# Designing a minibinder against a Telluria transmembrane protein

A surface that mixes nonpolar and charged side chains poses a double problem: a binder must cover the greasy patches closely without stranding polar groups away from water. Here the target was a transmembrane protein from the Telluria group, and the binder a helical protein of 86 residues.

Target sequence: MHIKQLVLASLSAVLLAGCSPTYNWRDYTSAEGAFKVLFPAKPATHTRGIDLGGIKVDMTMTAAEVEGTTFAVGTAVAPDAALAQATLPAMRQALLRNIGASDAAETNGAAPAGATLDVDAVGKGNSGPVRLVGRFVAKGTRVYQVIVVGTPGAMPPEHTEQFLSSFKPQ

Starting binder: SEEEAAEEAIRSAVTLLAVLALVVDDPRLEEVVEDIREFVEEFERENGPSERDIRRFEELLIENFGEDSPQVRAFRAYLAARAAAQ

The predicted pose of the binder on its target:
Amino acid sequence: MHIKQLVLASLSAVLLAGCSPTYNWRDYTSAEGAFKVLFPAKPATHTRGIDLGGIKVDMTMTAAEVEGTTFAVGTAVAPDAALAQATLPAMRQALLRNIGASDAAETNGAAPAGATLDVDAVGKGNSGPVRLVGRFVAKGTRVYQVIVVGTPGAMPPEHTEQFLSSFKPQ
Amino acid sequence: SEEEAAEEAIRSAVTLLAVLALVVDDPRLEEVVEDIREFVEEFERENGPSERDIRRFEELLIENFGEDSPQVRAFRAYLAARAAAQ
Repeated sequence: MHIKQLVLASLSAVLLAGCSPTYNWRDYTSAEGAFKVLFPAKPATHTRGIDLGGIKVDMTMTAAEVEGTTFAVGTAVAPDAALAQATLPAMRQALLRNIGASDAAETNGAAPAGATLDVDAVGKGNSGPVRLVGRFVAKGTRVYQVIVVGTPGAMPPEHTEQFLSSFKPQ
Repeated sequence: SEEEAAEEAIRSAVTLLAVLALVVDDPRLEEVVEDIREFVEEFERENGPSERDIRRFEELLIENFGEDSPQVRAFRAYLAARAAAQ
């Protein structure tokens, strides 16, 4: 496997003797992040302090990459439930901005009153087109972003739906 | 094996950094992802990465995860296993 279009898909293959993970769906429970989801491979987790719309939070990112597609859940605790809900548009906009998707506003997740926003957008990534499919959820003071990222033609729709539909905030 | 576990840990670290660059609006993480791409391209060369490239990648992991992080420990274990196999 050689370095190809997506940085996420190809970065480790040359370093390592050959074997990218294959799809092997398993239950994943994050007690700290208060969620359950199916992951297609063993994920890794990292917590990092970030500025989320002017508020400093610790974001815990849990992610796995399989065959060029990345599956991730990010979660953080906001100071209160109103701020948790208010961050959903900011998170959506940051992702859209970071993939260069200026016209992604066609998603149905623009409604401000809900505890959930969605995105399905294609951007002009640094190494070619990038597709982002995601769901942003607020429950109580906790916010989540559940995302799948990959090359538009190579993202498996069945696996993408399995990941997103399996996510449950606890 | 220890080498396989270290390789998996490195792949996971790269995945986490790339996702964080998408999620967090931080130009430094965008640079990190680009530096990783350049580092991986050097493995396509017949001689592999130079000692300078290896040091640069280790420093990148330290800056982003911390010197006492599992990611840095995994990379150092990988380097030790690689040196022992030579």

All structures and binding outcomes were computed, not measured. Each round altered the baseline, meaning the best design so far.

1. R11T+V23Y+V24F seemed to diminish predicted affinity sharply. Binder Arg11 had packed against target Ser12, Leu16 and Pro21, Val23 against target Met61, Leu95 and Gln145, and Val24 against target Ile50. The variant could not be placed reliably. Adjacent aromatic rings may have crowded the site, but no substitution was tested alone.

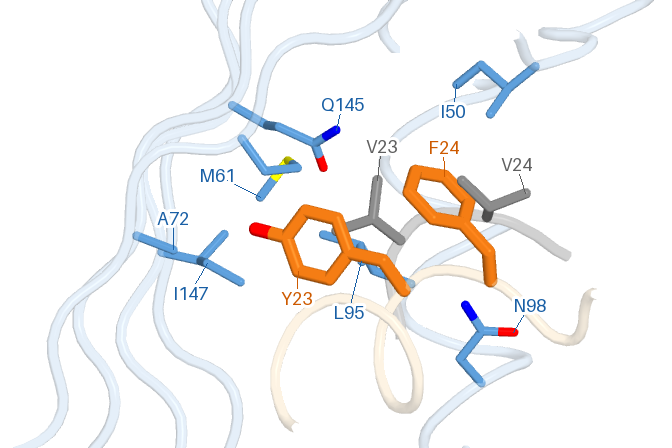
V23Y+V24F near target Ile50, Met61 and Leu95, with old side chains gray, new ones orange and target residues blue. Here and below, any dashes link polar atoms that lie close in one sampled model; the text follows the consensus of the predictions, so the two can differ.

2. The V40L+F43H variant was predicted to bind less strongly than the baseline. In the binder's second helix, Val40 had rested on target Leu11 and Val14, and Phe43 on target Val14 and Leu15. Neither replacement held a steady contact, so lost nonpolar packing was a plausible cause.

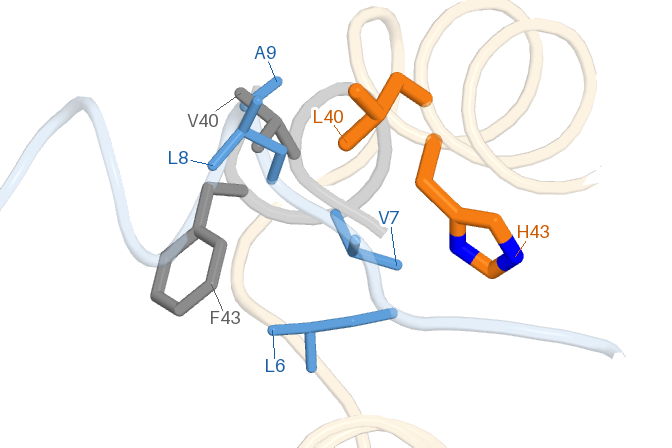
V40L+F43H near target Leu6, Val7 and Leu8, with the old binder overlaid on the new pose.

3. Applied to the baseline, F43Y was predicted to be binding-neutral. The hydroxyl-bearing ring no longer packed on target Val14 and Leu15, while binder Glu30 gained a salt bridge to target Lys4. Either the ring's contacts mattered little or the bridge compensated.

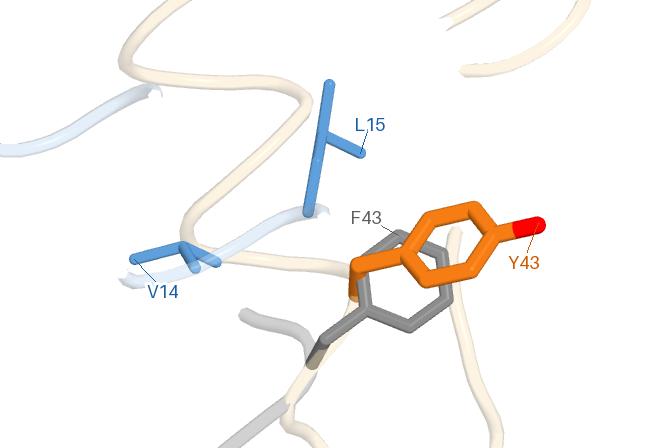
F43Y beside target Val14 and Leu15.

4. E8N+V23I seemed to leave modelled affinity intact. Binder position 8 only grazed the target before and after. Ile23 kept valine's contacts with target Met61 and Gln145 but not Leu95, suggesting room for a slightly larger branched side chain. The starting design remained the baseline.

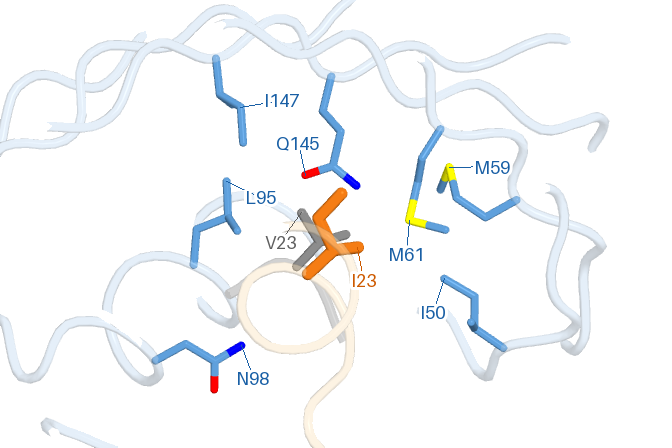
V23I among target Met61, Leu95 and Gln145.

5. The A18V variant was predicted to bind more strongly and became the baseline. Like alanine, this first-helix valine packed on target Leu8, and binder Leu22 now joined it there. The added methyl groups may have covered the leucine better in this pose.

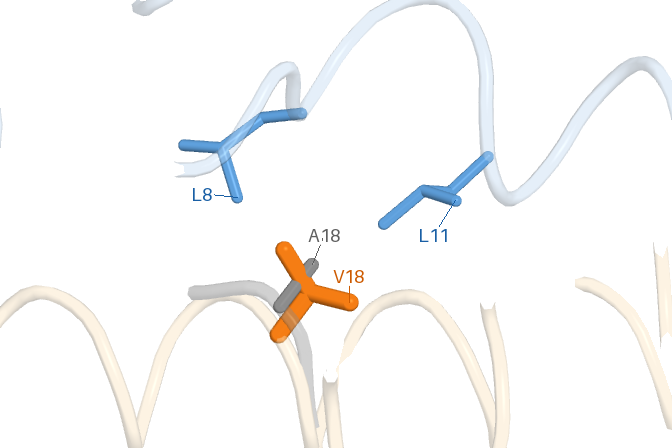
A18V beside target Leu8 and Leu11.

6. Applied to this baseline, D25E was computed to be binding-neutral and was not kept. In the loop after the binder's first helix, Asp25 had formed a salt bridge with target Arg97 and a hydrogen bond with Asn98. The longer glutamate kept the bridge and exchanged the hydrogen bond for packing on target Ala94 and Arg97, apparently an even trade.

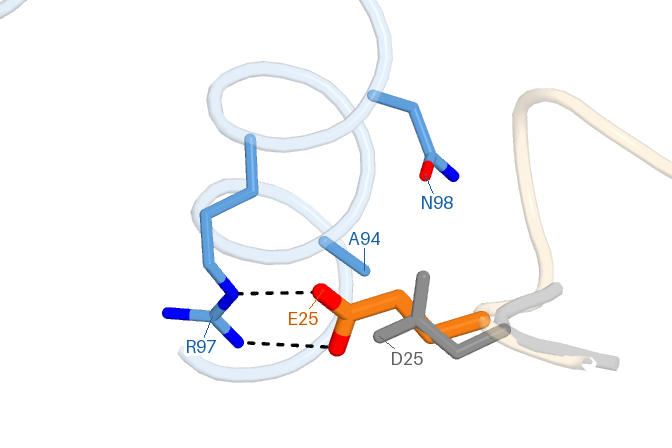
D25E beside target Ala94, Arg97 and Asn98.

7. D25E+P27E seemed to enhance predicted affinity greatly, and both were carried forward. Binder Pro27 had lacked a steady contact, whereas Glu27 formed a salt bridge with target Arg48. The pose shifted, and binder Asp26 joined Glu25 in pairing with target Arg97. Since D25E alone had been neutral, the gain probably required P27E, perhaps by letting the acidic loop span both arginines.

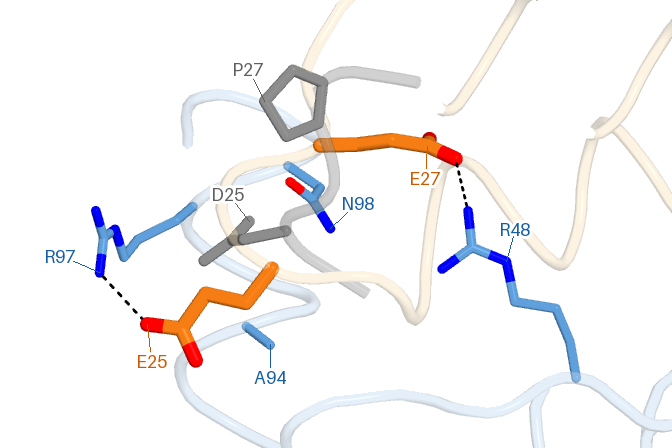
D25E+P27E with target Arg48, Ala94, Arg97 and Asn98.

8. The V19P variant was predicted to bind far less strongly than the baseline. Proline still packed on target Met61 and Ala72, as valine had. However, it lacks the backbone NH that a helix needs and may have distorted the binder's first helix. Binder Val23 lost target Gln145, and Asp26 lost its bridge to target Arg97.

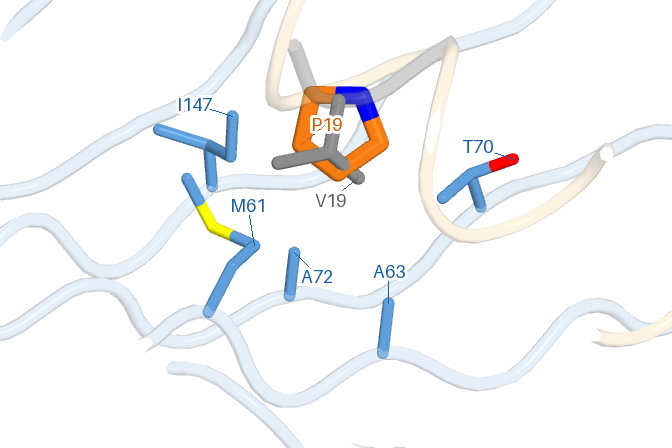
V19P beside target Met61 and Ala72.

9. Applied to the baseline, L20V+E31D+E38W was predicted to be binding-neutral and was set aside. Binder Val20 retained leucine's packing on target Arg48 and Met61, position 31 still only brushed Arg48, and Trp38 packed on target His46, which glutamate had grazed. The bridge from binder Asp26 to target Arg97 disappeared without a net penalty.

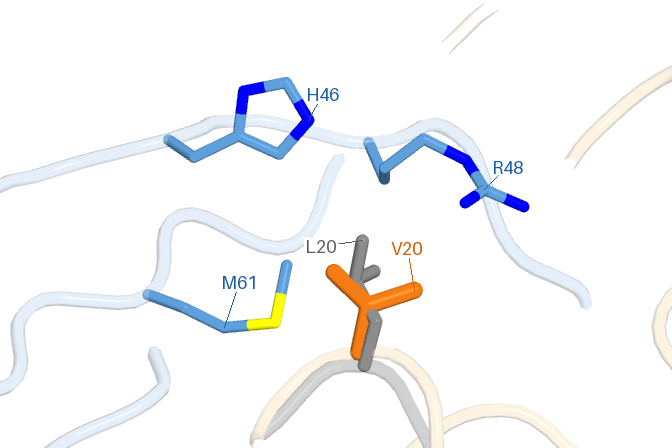
L20V beside target His46, Arg48 and Met61.

10. F39W seemed to diminish modelled affinity. Both rings packed on target His46 from the binder's second helix, and binder Glu31 even gained a salt bridge to target Arg48. The contacts did not explain the decline, although the larger indole may have fitted awkwardly.

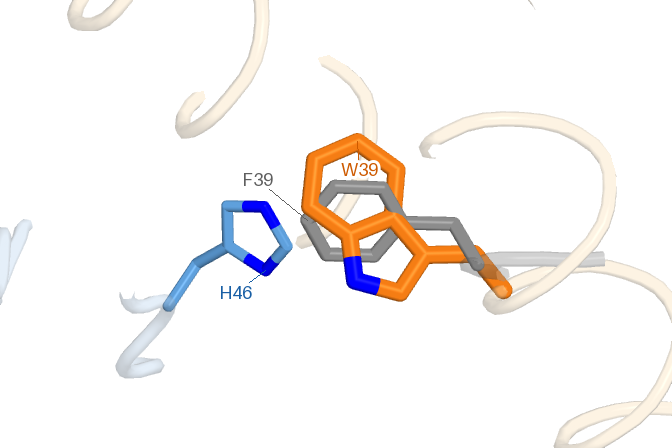
F39W beside target His46, with the old binder overlaid on the new pose.

11. The V24Y+F65Y variant was predicted to bind far less strongly than the baseline. Binder Val24 and Phe65 had made backbone hydrogen bonds to target Asn98 and Asn126, respectively. Both bonds vanished as the pose shifted, leaving Tyr24 on target Arg48 and Ile50 and Tyr65 barely reaching Asn126. As in round 1, an aromatic residue at 24 was suspect but not isolated.

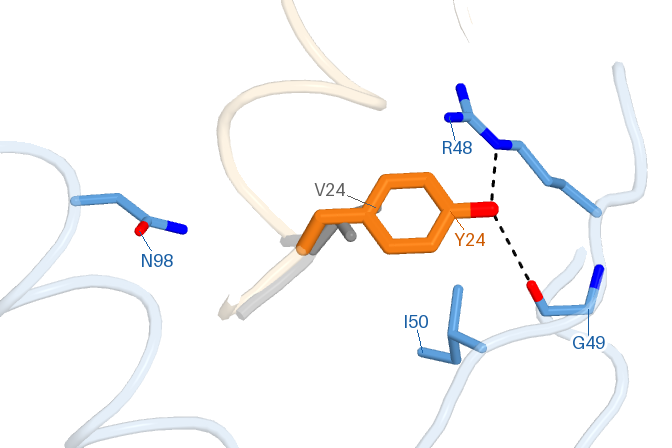
V24Y near target Arg48, Ile50 and Asn98.

12. Applied to the baseline, D26N strongly disfavored predicted binding. The neutral amide lost the salt bridge to target Arg97, the pose shifted, and binder Glu27 and Asp35 lost their bridges to target Arg48. Round 9 had tolerated losing the Asp26 bridge, so the wider rearrangement was the likelier cause.

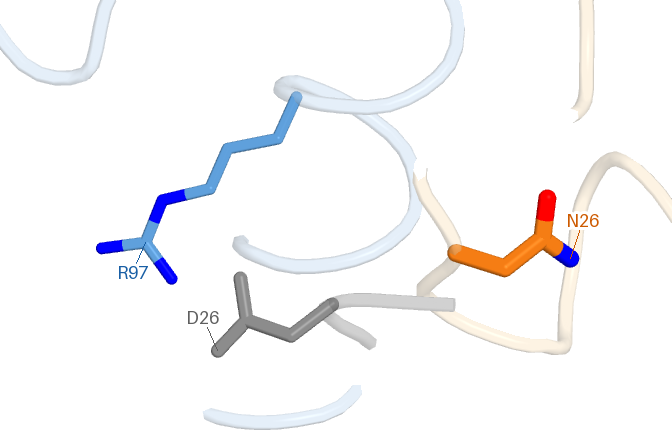
D26N beside target Arg97.

13. V18K+R28T+P70L seemed to enhance predicted affinity and gave the new baseline. Binder Val18 had by now only grazed target Thr70, whereas Lys18 formed a salt bridge with target Glu65, which also gained a hydrogen bond from binder Thr15. Neither Thr28 nor Leu70 in the binder held a steady contact, and Asp26 lost its bridge. The new charge pair was a plausible explanation, but was not tested separately.

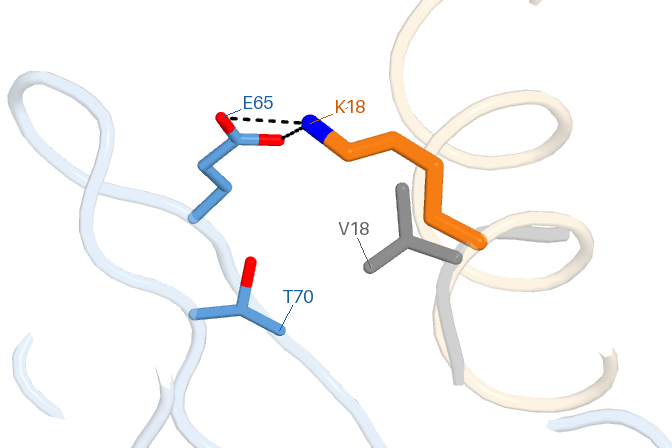
V18K beside target Glu65 and Thr70.

14. The E38Q+E63D variant was predicted to bind about as strongly as the baseline and was not kept. Binder Gln38 packed on target His46 as glutamate had, suggesting that charge was unnecessary there. Shortening binder Glu63 removed only a glancing contact with target Ser127.

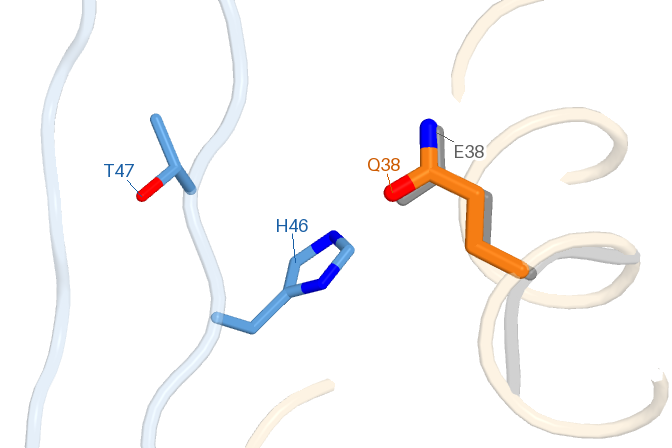
E38Q beside target His46 and Thr47.

15. Applied to the baseline, L16I+K18F+L20A was computed to be binding-neutral and was set aside. Binder Ile16 preserved leucine's packing on target Ala44, Thr45, His46 and Met61, while position 20 moved from target Arg48 to Met61. Phe18 gave up the bridge to target Glu65 but packed on Thr70 and Val149, so nonpolar contact may have stood in for charge pairing.

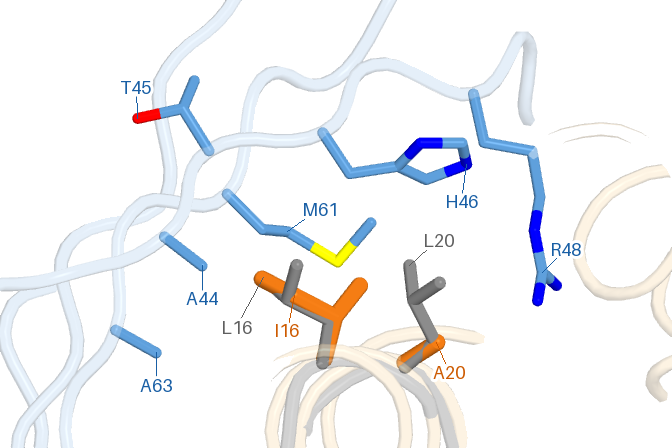
L16I+L20A near target Ala44, Thr45, His46, Arg48 and Met61.

16. L22A+V24A+F39D seemed to diminish predicted affinity sharply. The binder's alanines kept their backbone hydrogen bonds to target Asn98, but position 22 lost target Leu95 and Val149, and position 24 lost Ile50. Binder Asp39 hydrogen-bonded to target His46 in place of ring packing. The polar bonds apparently could not make up for the combined loss of nonpolar contact.

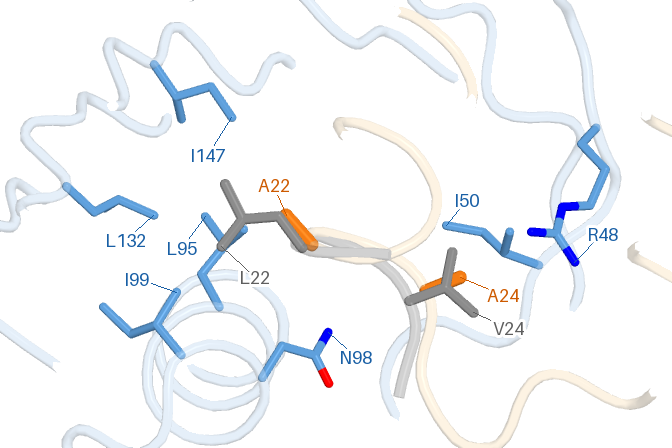
L22A+V24A near target Ile50, Leu95 and Asn98.

17. The E27P+V33A variant was predicted to bind about as strongly as the baseline, which stood. Restoring proline removed a salt bridge to target Arg48, while binder position 33 had no steady contact either way. This tempered the lesson of round 7: binder Glu31 and Asp35 also paired with Arg48 in the baseline, perhaps making Glu27 dispensable.

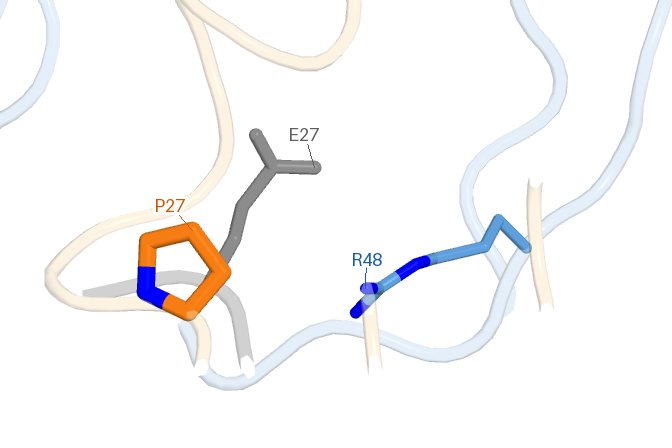
E27P beside target Arg48.

18. Applied to the baseline, V32Q was predicted to be binding-neutral and was not kept. Binder Val32 had barely reached target Arg48, and glutamine held no steady contact, consistent with a position at the edge of the interface.

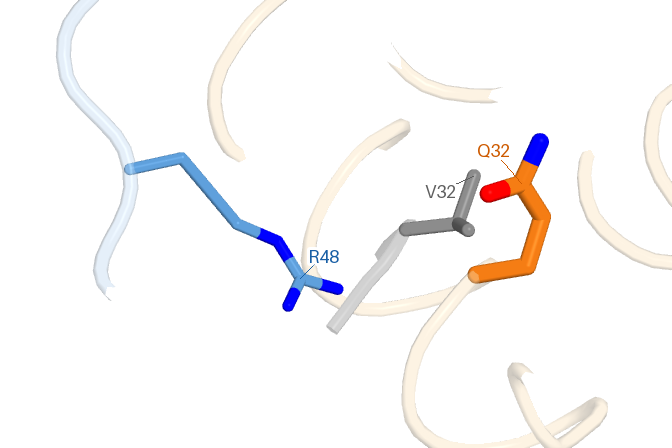
V32Q near target Arg48.

The best design came from round 13. It differed from the start by A18K+D25E+P27E+R28T+P70L and was predicted to bind far more strongly, with a confidently modelled interface.

Final binder: SEEEAAEEAIRSAVTLLKVLALVVEDETLEEVVEDIREFVEEFERENGPSERDIRRFEELLIENFGEDSLQVRAFRAYLAARAAAQ

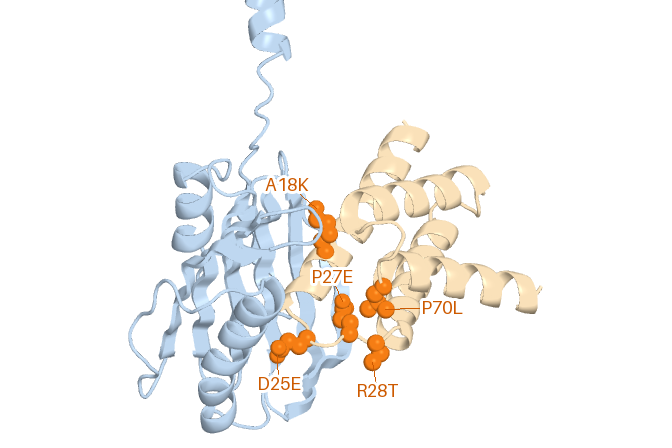
The final complex, with the target pale blue, the binder pale orange and side chains that differ from the start as orange spheres.

The predictions favored a nonpolar core on the binder's first helix and the following loop. Binder Leu16, Val19, Leu22, Val23 and Val24 covered target His46, Ile50, Met61, Ala72, Leu95 and Val149, while the nearby backbone hydrogen-bonded to target Asn98. Medium-sized aliphatic side chains suited this core, with isoleucine tolerated at 16 and 23, and phenylalanine at binder position 39 suited target His46.

Around the core, the predictions favored complementary charge: acids at binder positions 25 and 26 near target Arg97, and at 27, 31 and 35 near target Arg48, although individual bridges could be spared. Binder position 18 accepted either lysine facing target Glu65 or, alongside other changes, phenylalanine on Thr70 and Val149. The substitutions to avoid were proline at 19, asparagine at 26 and tryptophan at 39. Aromatics at 23 or 24, and trimming 22 and 24 to alanine, also looked unfavorable, though these were tested only in combinations.